Changes to a helical minibinder against a 2'-5' RNA ligase family protein

The starting design is an 89-residue minibinder with four helices and an acidic N-terminal tail. Its target is a 2'-5' RNA ligase family protein from Methanomicrobiales.

Target: MAPHANYLIEYRFQGSSKHDIRKMILRLTNKFHLHYAQPKRPVPHITLAGGFTANNEKQLVKDFASHCAATPLCRFTVNGFGYFHNPRVVFIDINPSDKLKQFRWDLAQRLQRYCNLKSYDYQEDFAFHATLALHLGASDFAKVRRYIDSQPKPKYKHYMIRATLLKNGKILCEYDFLQRRLLNRSEALDGRLLSRTFQLLDDFFKGNYDPNVKLKPQDSIPEQRINVQKEESHSIVQTIFSFIRSTLGKP

Starting design: GDDDDDDDDDDEEFEYNMNLIASAFEQLKRQGITFDQVEKMVRDEMGDELSPDNLDQLVKLLRKLWDSEGDDRRKAFRELYRWLKDIAN

Here is the predicted structure of the unmutated complex.
Amino acid sequence: MAPHANYLIEYRFQGSSKHDIRKMILRLTNKFHLHYAQPKRPVPHITLAGGFTANNEKQLVKDFASHCAATPLCRFTVNGFGYFHNPRVVFIDINPSDKLKQFRWDLAQRLQRYCNLKSYDYQEDFAFHATLALHLGASDFAKVRRYIDSQPKPKYKHYMIRATLLKNGKILCEYDFLQRRLLNRSEALDGRLLSRTFQLLDDFFKGNYDPNVKLKPQDSIPEQRINVQKEESHSIVQTIFSFIRSTLGKP
Amino acid sequence: GDDDDDDDDDDEEFEYNMNLIASAFEQLKRQGITFDQVEKMVRDEMGDELSPDNLDQLVKLLRKLWDSEGDDRRKAFRELYRWLKDIAN
């Protein structure tokens, strides 16, 4: 009998935020000699569920994919730094939208019937965070905290553009909320597909694409009919935000 | 001068922006969007650009505008616009 695989579901940061957070992790590791506890090649992420084991991988993939497919594009904000004292963790504080909170909670409820989730995965007040350093000794924790407290606080809006299901630390599959499809490992690692995802995100910001409409082959829902009501409401709301920002003197 | 108090009523920018926002709100209402949904979007979008107190006041003024009709709409927009200009300093 093969040993049980370890699974994890996370959002992996992409683009410039991936680069910036990775640099921050590496700077801390090098400055405070944290190689005893930190990975050599960090992957900035937000854990959504796990590590956990499961005895039916096909069902796990099916439930993961169907749950993602039913979920709209979710927002969160990066909002400064935070610390856990037990265990000792330094992290970027994440403020999820209500839709992201619900996505995570519903995912945990759906998986608990056949996955061995941890007790904190069942908590409704789950703390979203992106780890910068973990497994720190007390002296290193204090030093890292003082350093981080002196740094500019990151503060920006972000979208969970993908969700990744990992098996033993490697991508098993990844759901893309802009393209609205499940990617295998090869596709998840393909930079050209990621570039397409970012183009769709830009189109969403311009009011030219709504990732929350079930897109079908053209004969079912032509692109011209992607719509008008949902896309117009996003565009209308952006008009309100532009007015507010302009009046406040913001770029 | 003995009178500088009527600039707000003659401001072409004021009239343009008032009509723009009023039209936006009417279009959202026609689509069945509630103000609770608008409030959610405003808090999600502006929540890290404004203090909590300023965010609460913004939402309050937007709700007042959303709920207003006719002559009261102009008054509600002026209150919002002046407040935004005040905190911009």

The binder cradles a helix near the target's C-terminus. Binder Ile21, Phe25, Leu28, Phe77, Tyr81 and Leu84 help enclose its hydrophobic side, from target Ile236 to Leu248, while binder Glu45 and Glu49 pair with target Arg245. All structures here are predictions, and every outcome is computed from the modelled interface rather than measured.

The first mutant is D44E + A88G. Binder Asp44 makes no lasting contact, and Ala88 rests against target Leu248. The predicted effect on binding is neutral, so the start remains the running best. The binder shifts, Glu44 stays free and Gly88 only grazes Leu248. Binder Leu84 picks up target Ile244, perhaps offsetting the lost methyl group.

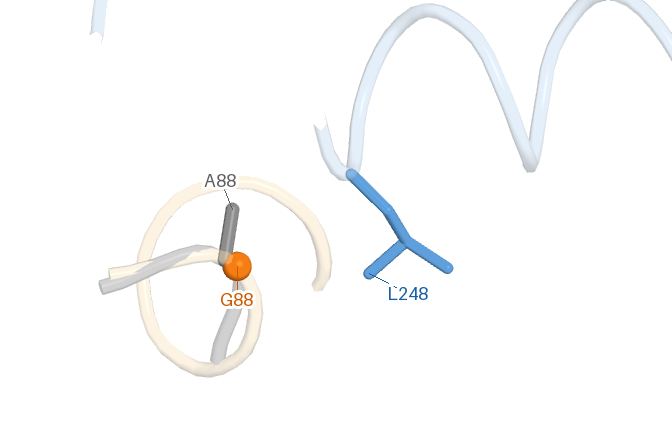
A88G beside target Leu248, with the old binder laid onto the new pose; old side chains are gray, new ones orange and target residues blue. The close-ups each come from a single predicted structure, whose polar contacts are dashed; the discussion ignores those that don't recur across predictions.

In N17Q + D48G, binder Asp48 starts out unengaged and Asn17 lies against target Phe243. Next to the running best, this variant is predicted to bind about equally well, and it is set aside. The pose differs, but the longer amide still meets Phe243 and Gly48 touches nothing.

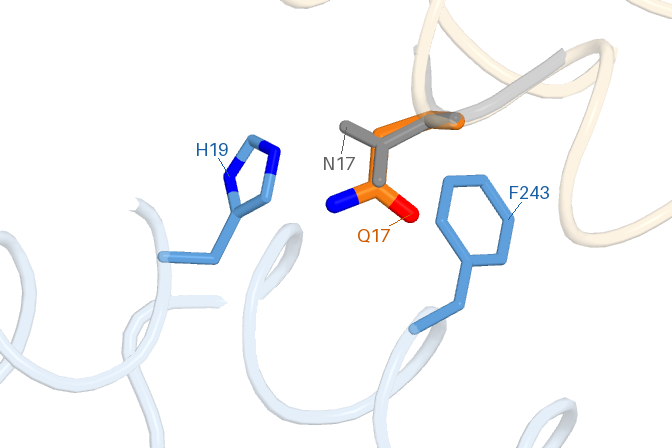
N17Q with target His19 and Phe243, the old binder laid onto the new pose.

L84H replaces a helix 4 leucine that contacts target Phe243, Thr247 and Leu248. It is predicted to reduce affinity and is dropped. The complex can no longer be modelled reliably, so its contacts are unknown, but a polar imidazole probably suits this greasy patch poorly.

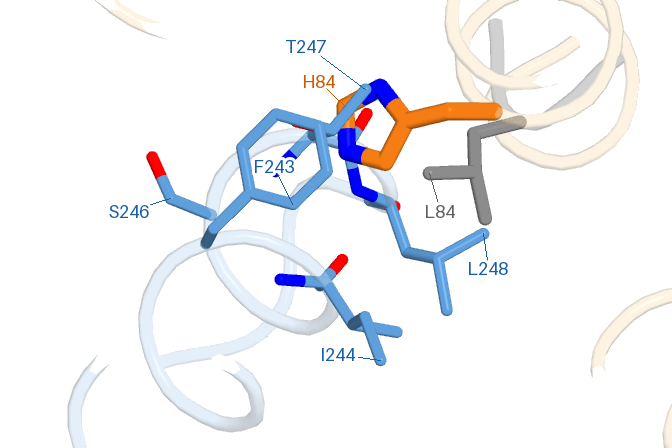
L84H laid onto the earlier pose, with target Phe243, Ile244, Ser246, Thr247 and Leu248.

Y16F removes the hydroxyl from a helix 1 tyrosine that has no consistent partner. The predicted result is a large improvement, making this the running best. The binder repositions, and Phe16 settles against target Asn6, Leu8, Asn168 and Gly169. Nearby, binder Glu12 forms a salt bridge with target Arg185, and binder Glu13 and Glu15 reach target Lys170 and Pro39. Presumably the ring is easier to bury without a hydroxyl to desolvate.

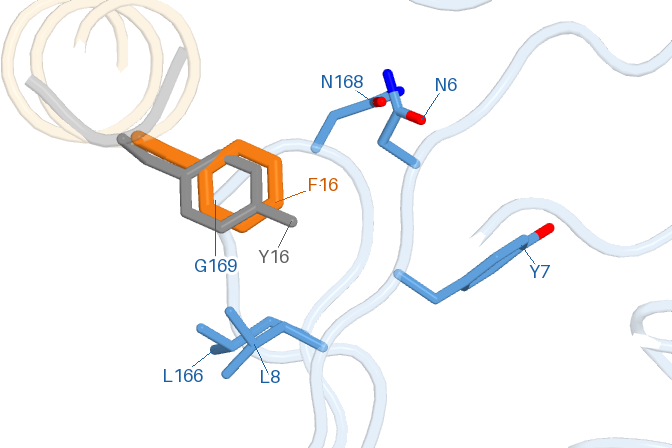
Y16F among target Asn6, Leu8, Asn168 and Gly169, the old binder laid onto the new pose.

L50I + D71E alters binder Leu50, a loop residue that brushes target Leu248, and Asp71, which meets target Tyr36 from helix 4. The modelled complex is tighter, and both changes are carried forward. Ile50 skims target Leu248 and Lys250, Glu71 keeps Tyr36, and binder Asp4 gains a salt bridge with target Lys18. These modest differences do not show which change matters.

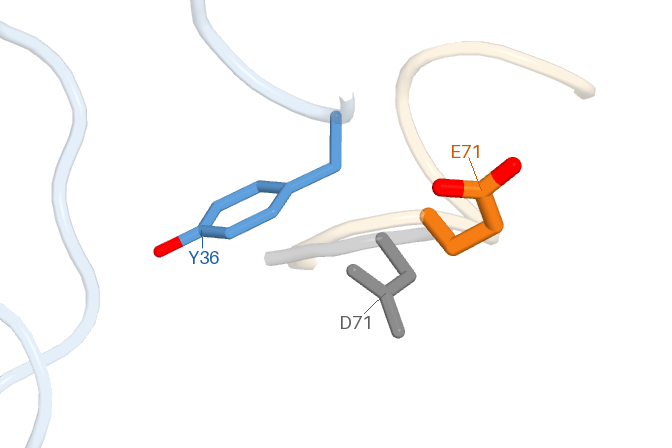
D71E beside target Tyr36.

L84I changes the branching of the binder leucine that now touches target Phe243, Ile244, Thr247 and Leu248. Predicted affinity stays put, and the leucine is retained. Isoleucine keeps these neighbours except Ile244, while the tail loses salt bridges from Asp4 to target Arg22 and from Asp9 to target Arg185. Taken with the histidine result, this suggests hydrophobicity matters more here than exact shape.

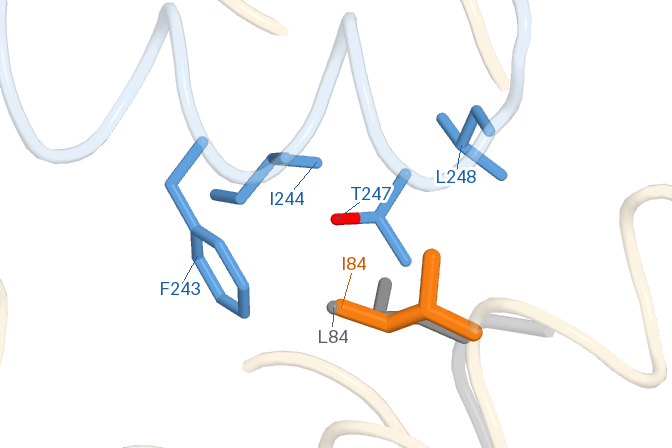
L84I with target Phe243, Ile244, Thr247 and Leu248.

D4E + D9E lengthens two tail residues. Binder Asp4 pairs with target Lys18 and Arg22, while Asp9 touches target Lys170 and pairs with Arg185. The computed effect on binding is strongly negative, and both aspartates stay. Neither glutamate holds a contact, and the binder moves, losing the interactions of its Glu12, Glu13 and Glu15 too. Preserving charge seems insufficient, though the two changes cannot be separated.

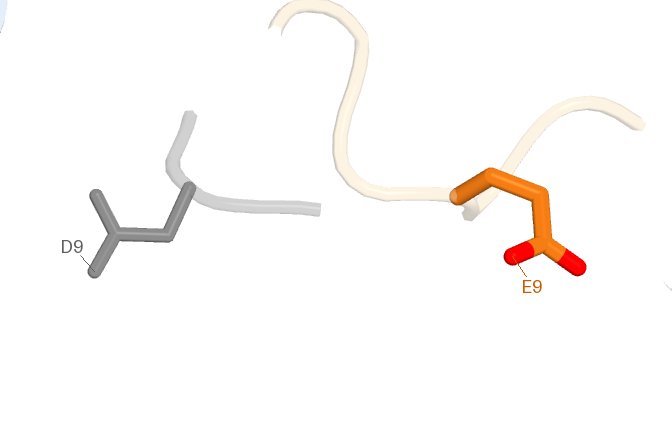
D9E, with the old binder laid onto the new pose and no target residue close enough to draw.

D4M + E49Y removes two acids: binder Asp4, partner of target Lys18 and Arg22, and Glu49, which pairs with target Arg245 and has a backbone hydrogen bond with Lys250. This variant is predicted to bind far worse than the running best and is discarded. Met4 finds no partner and Tyr49 merely grazes Lys250, although binder Met46 gains target Ile244. Lost charge pairing is a plausible cause, at either site or both.

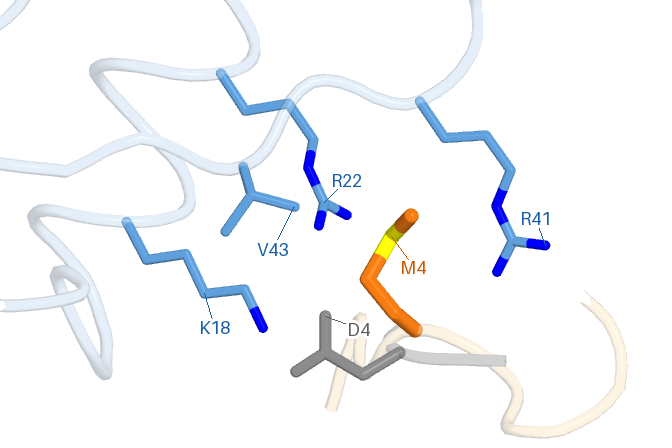
D4M with target Lys18, Arg22, Arg41 and Val43.

D11Y + D86R replaces binder aspartates in the tail and helix 4, neither of which engages the target consistently. The pair is predicted to enhance affinity and becomes the running best. Arg86 stays free. Tyr11 lies against target Glu10, Val43, Leu166 and Gly169, hydrogen bonds to target Glu10 and His45, and pairs backbone to backbone with Gly169. Binder Asp9 and Asp10 gain hydrogen bonds to target Arg12 and Ile171, while Asp4 loses its salt bridges. Tyrosine plausibly anchors the tail by combining a buried ring with a polar tip, though Arg86 may contribute.

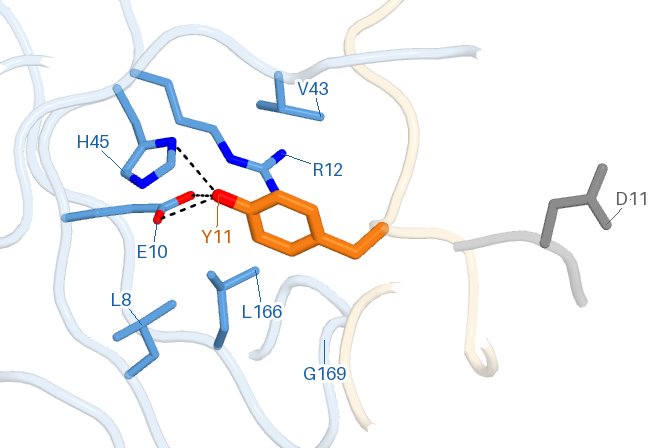
D11Y among target Glu10, Val43, His45, Leu166 and Gly169, the old binder laid onto the new pose.

R30D reverses the charge of a helix 1 residue at the fringe of target Asn86 and Pro87. The predicted outcome is neutral, and it is not kept. Asp30 hydrogen bonds to Asn86 and binder Asp8 reaches target Arg41, but binder Leu80 loses target Phe243. An exposed hydrogen bond probably adds little, since water competes for it.

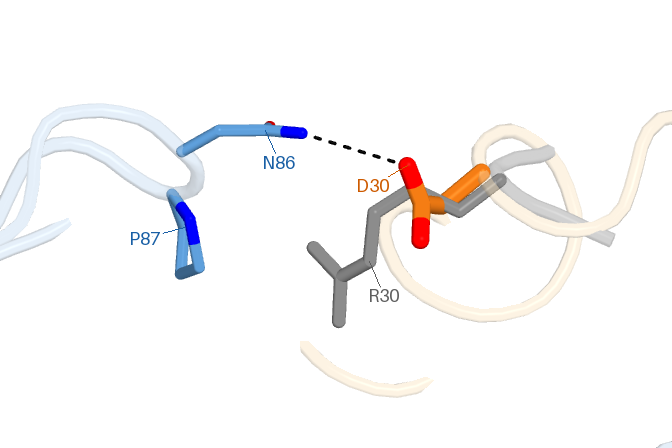
R30D beside target Asn86 and Pro87.

E71M removes the charge from the binder residue lying against target Tyr36. The modelled complex is about as tight as before, so glutamate stays. Methionine keeps that contact, suggesting the charge is dispensable. Binder Leu80 loses target Phe243, and binder Leu84 loses target Ile244.

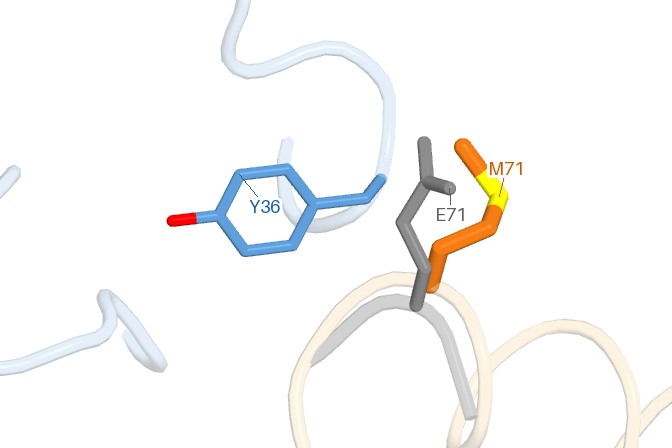
E71M beside target Tyr36.

Y11H swaps the ring that touches target Val43, Leu166 and Gly169 and hydrogen bonds to target Glu10 and His45. Affinity is expected to fall sharply, and tyrosine is retained. His11 only brushes target Lys40, and binder Asp9 and Asp10 lose their hydrogen bonds to target Arg12 and Ile171. This single change supports Tyr11 as the tail's anchor; histidine is probably too short and polar to substitute.

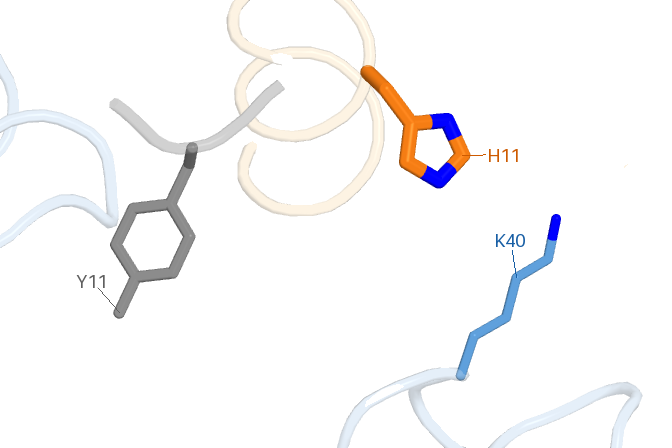
Y11H near target Lys40, the old binder laid onto the new pose.

F16L + I21V trims two helix 1 residues: Phe16, against target Asn168 and Gly169, and Ile21, against target Ile240 and Phe243. The predicted effect on binding is negative, and neither is adopted. Leu16 keeps only Asn168, Val21 keeps only Phe243, and binder Asp10 loses its bond to target Ile171. Either smaller side chain may underfill its site.

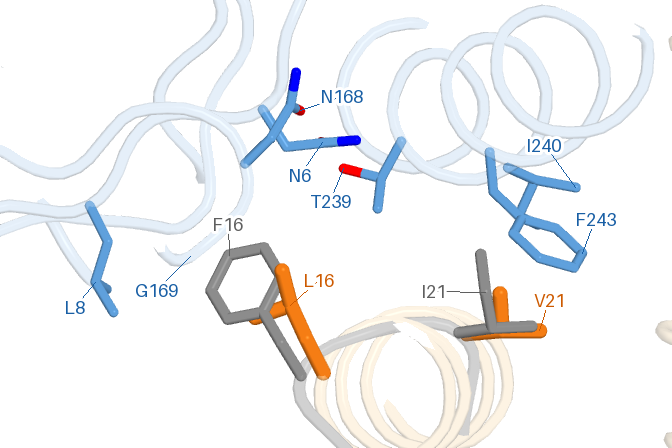
F16L + I21V with target Asn168, Gly169, Ile240 and Phe243.

F16G removes the binder ring from target Asn168 and Gly169 altogether. Next to the running best, predicted binding is far worse, so Phe16 stays. Glycine scarcely reaches Gly169, and binder Asp9 and Asp10 lose their hydrogen bonds to target Arg12 and Ile171. New salt bridges, from binder Asp9 to target Arg185 and binder Glu69 to target Arg88, do not compensate. The ring probably helps seat the tail, and glycine may also loosen the helix.

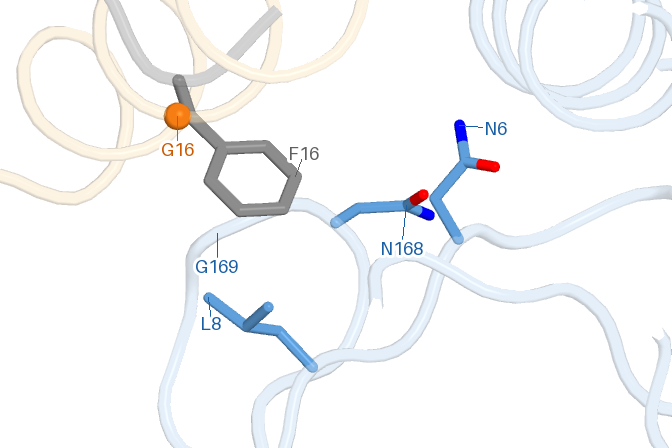
F16G with target Asn6, Leu8, Asn168 and Gly169.

D10E lengthens a tail residue that touches target Lys170, pairs with Arg185 and hydrogen bonds to the Ile171 backbone. The change is predicted to be affinity-neutral and is left out. Glutamate preserves these interactions and reaches target Leu189, but binder Tyr11 loses its backbone bond with target Gly169. Gain and loss may cancel.

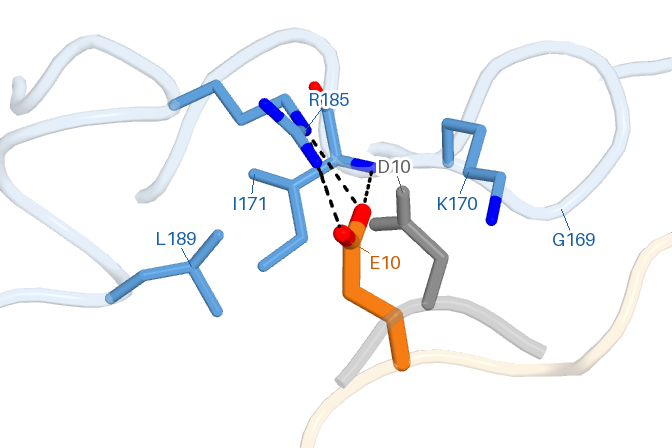
D10E with target Gly169, Lys170, Ile171, Arg185 and Leu189.

F16Q + R74V replaces binder Phe16, against target Asn168 and Gly169, and Arg74, against target Tyr36. The prediction is a large setback, and the running best stands. Gln16 keeps only Gly169, Val74 touches target Tyr36 and Ala37, and binder Asp10 again loses its bond to target Ile171. This fits a preference for a nonpolar ring at position 16, though R74V may share the blame.

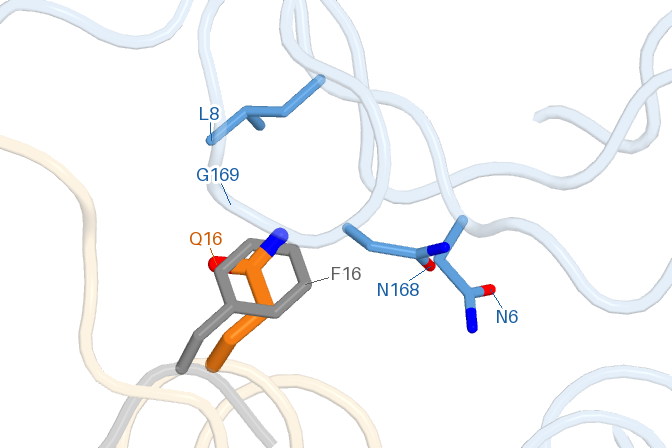
F16Q with target Asn6, Leu8, Asn168 and Gly169.

The best design overall carries D11Y + Y16F + L50I + D71E + D86R. Its interface is modelled confidently, and it is predicted to bind far better than the start.

Final design: GDDDDDDDDDYEEFEFNMNLIASAFEQLKRQGITFDQVEKMVRDEMGDEISPDNLDQLVKLLRKLWDSEGEDRRKAFRELYRWLKRIAN

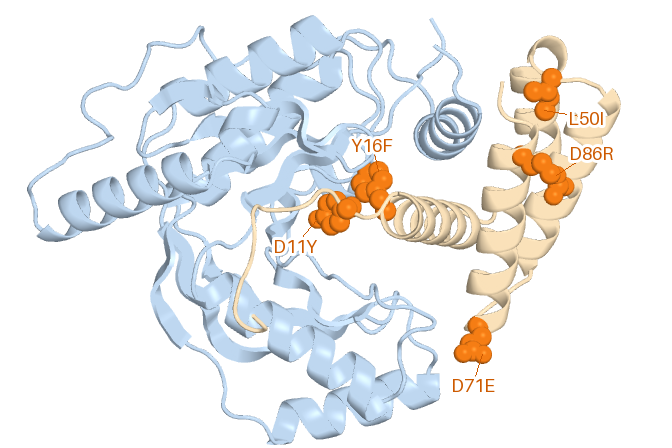
The final complex, with the target pale blue, the binder pale orange and side chains that differ from the start as orange spheres.

The predictions favor a binder that holds two parts of this target. Around the target's C-terminal helix, they favor a hydrophobic cradle including binder Ile21, Phe25, Leu28, Phe77 and Tyr81, with leucine or isoleucine at 84 and acids at 45 and 49 facing target Arg245. Most of that cradle was never varied individually. Around target Gly169, they favor phenylalanine at binder position 16, tyrosine at 11 to reach target Glu10 and His45, and either acid at 10 for target Arg185. Binder positions 30 and 71 appear tolerant. They disfavor histidine at 11 or 84, tyrosine or glycine at 16, and probably other smaller or polar residues there. The paired changes D4E + D9E and D4M + E49Y are also best avoided, although Asp4's own salt bridges appear dispensable once Tyr11 is in place.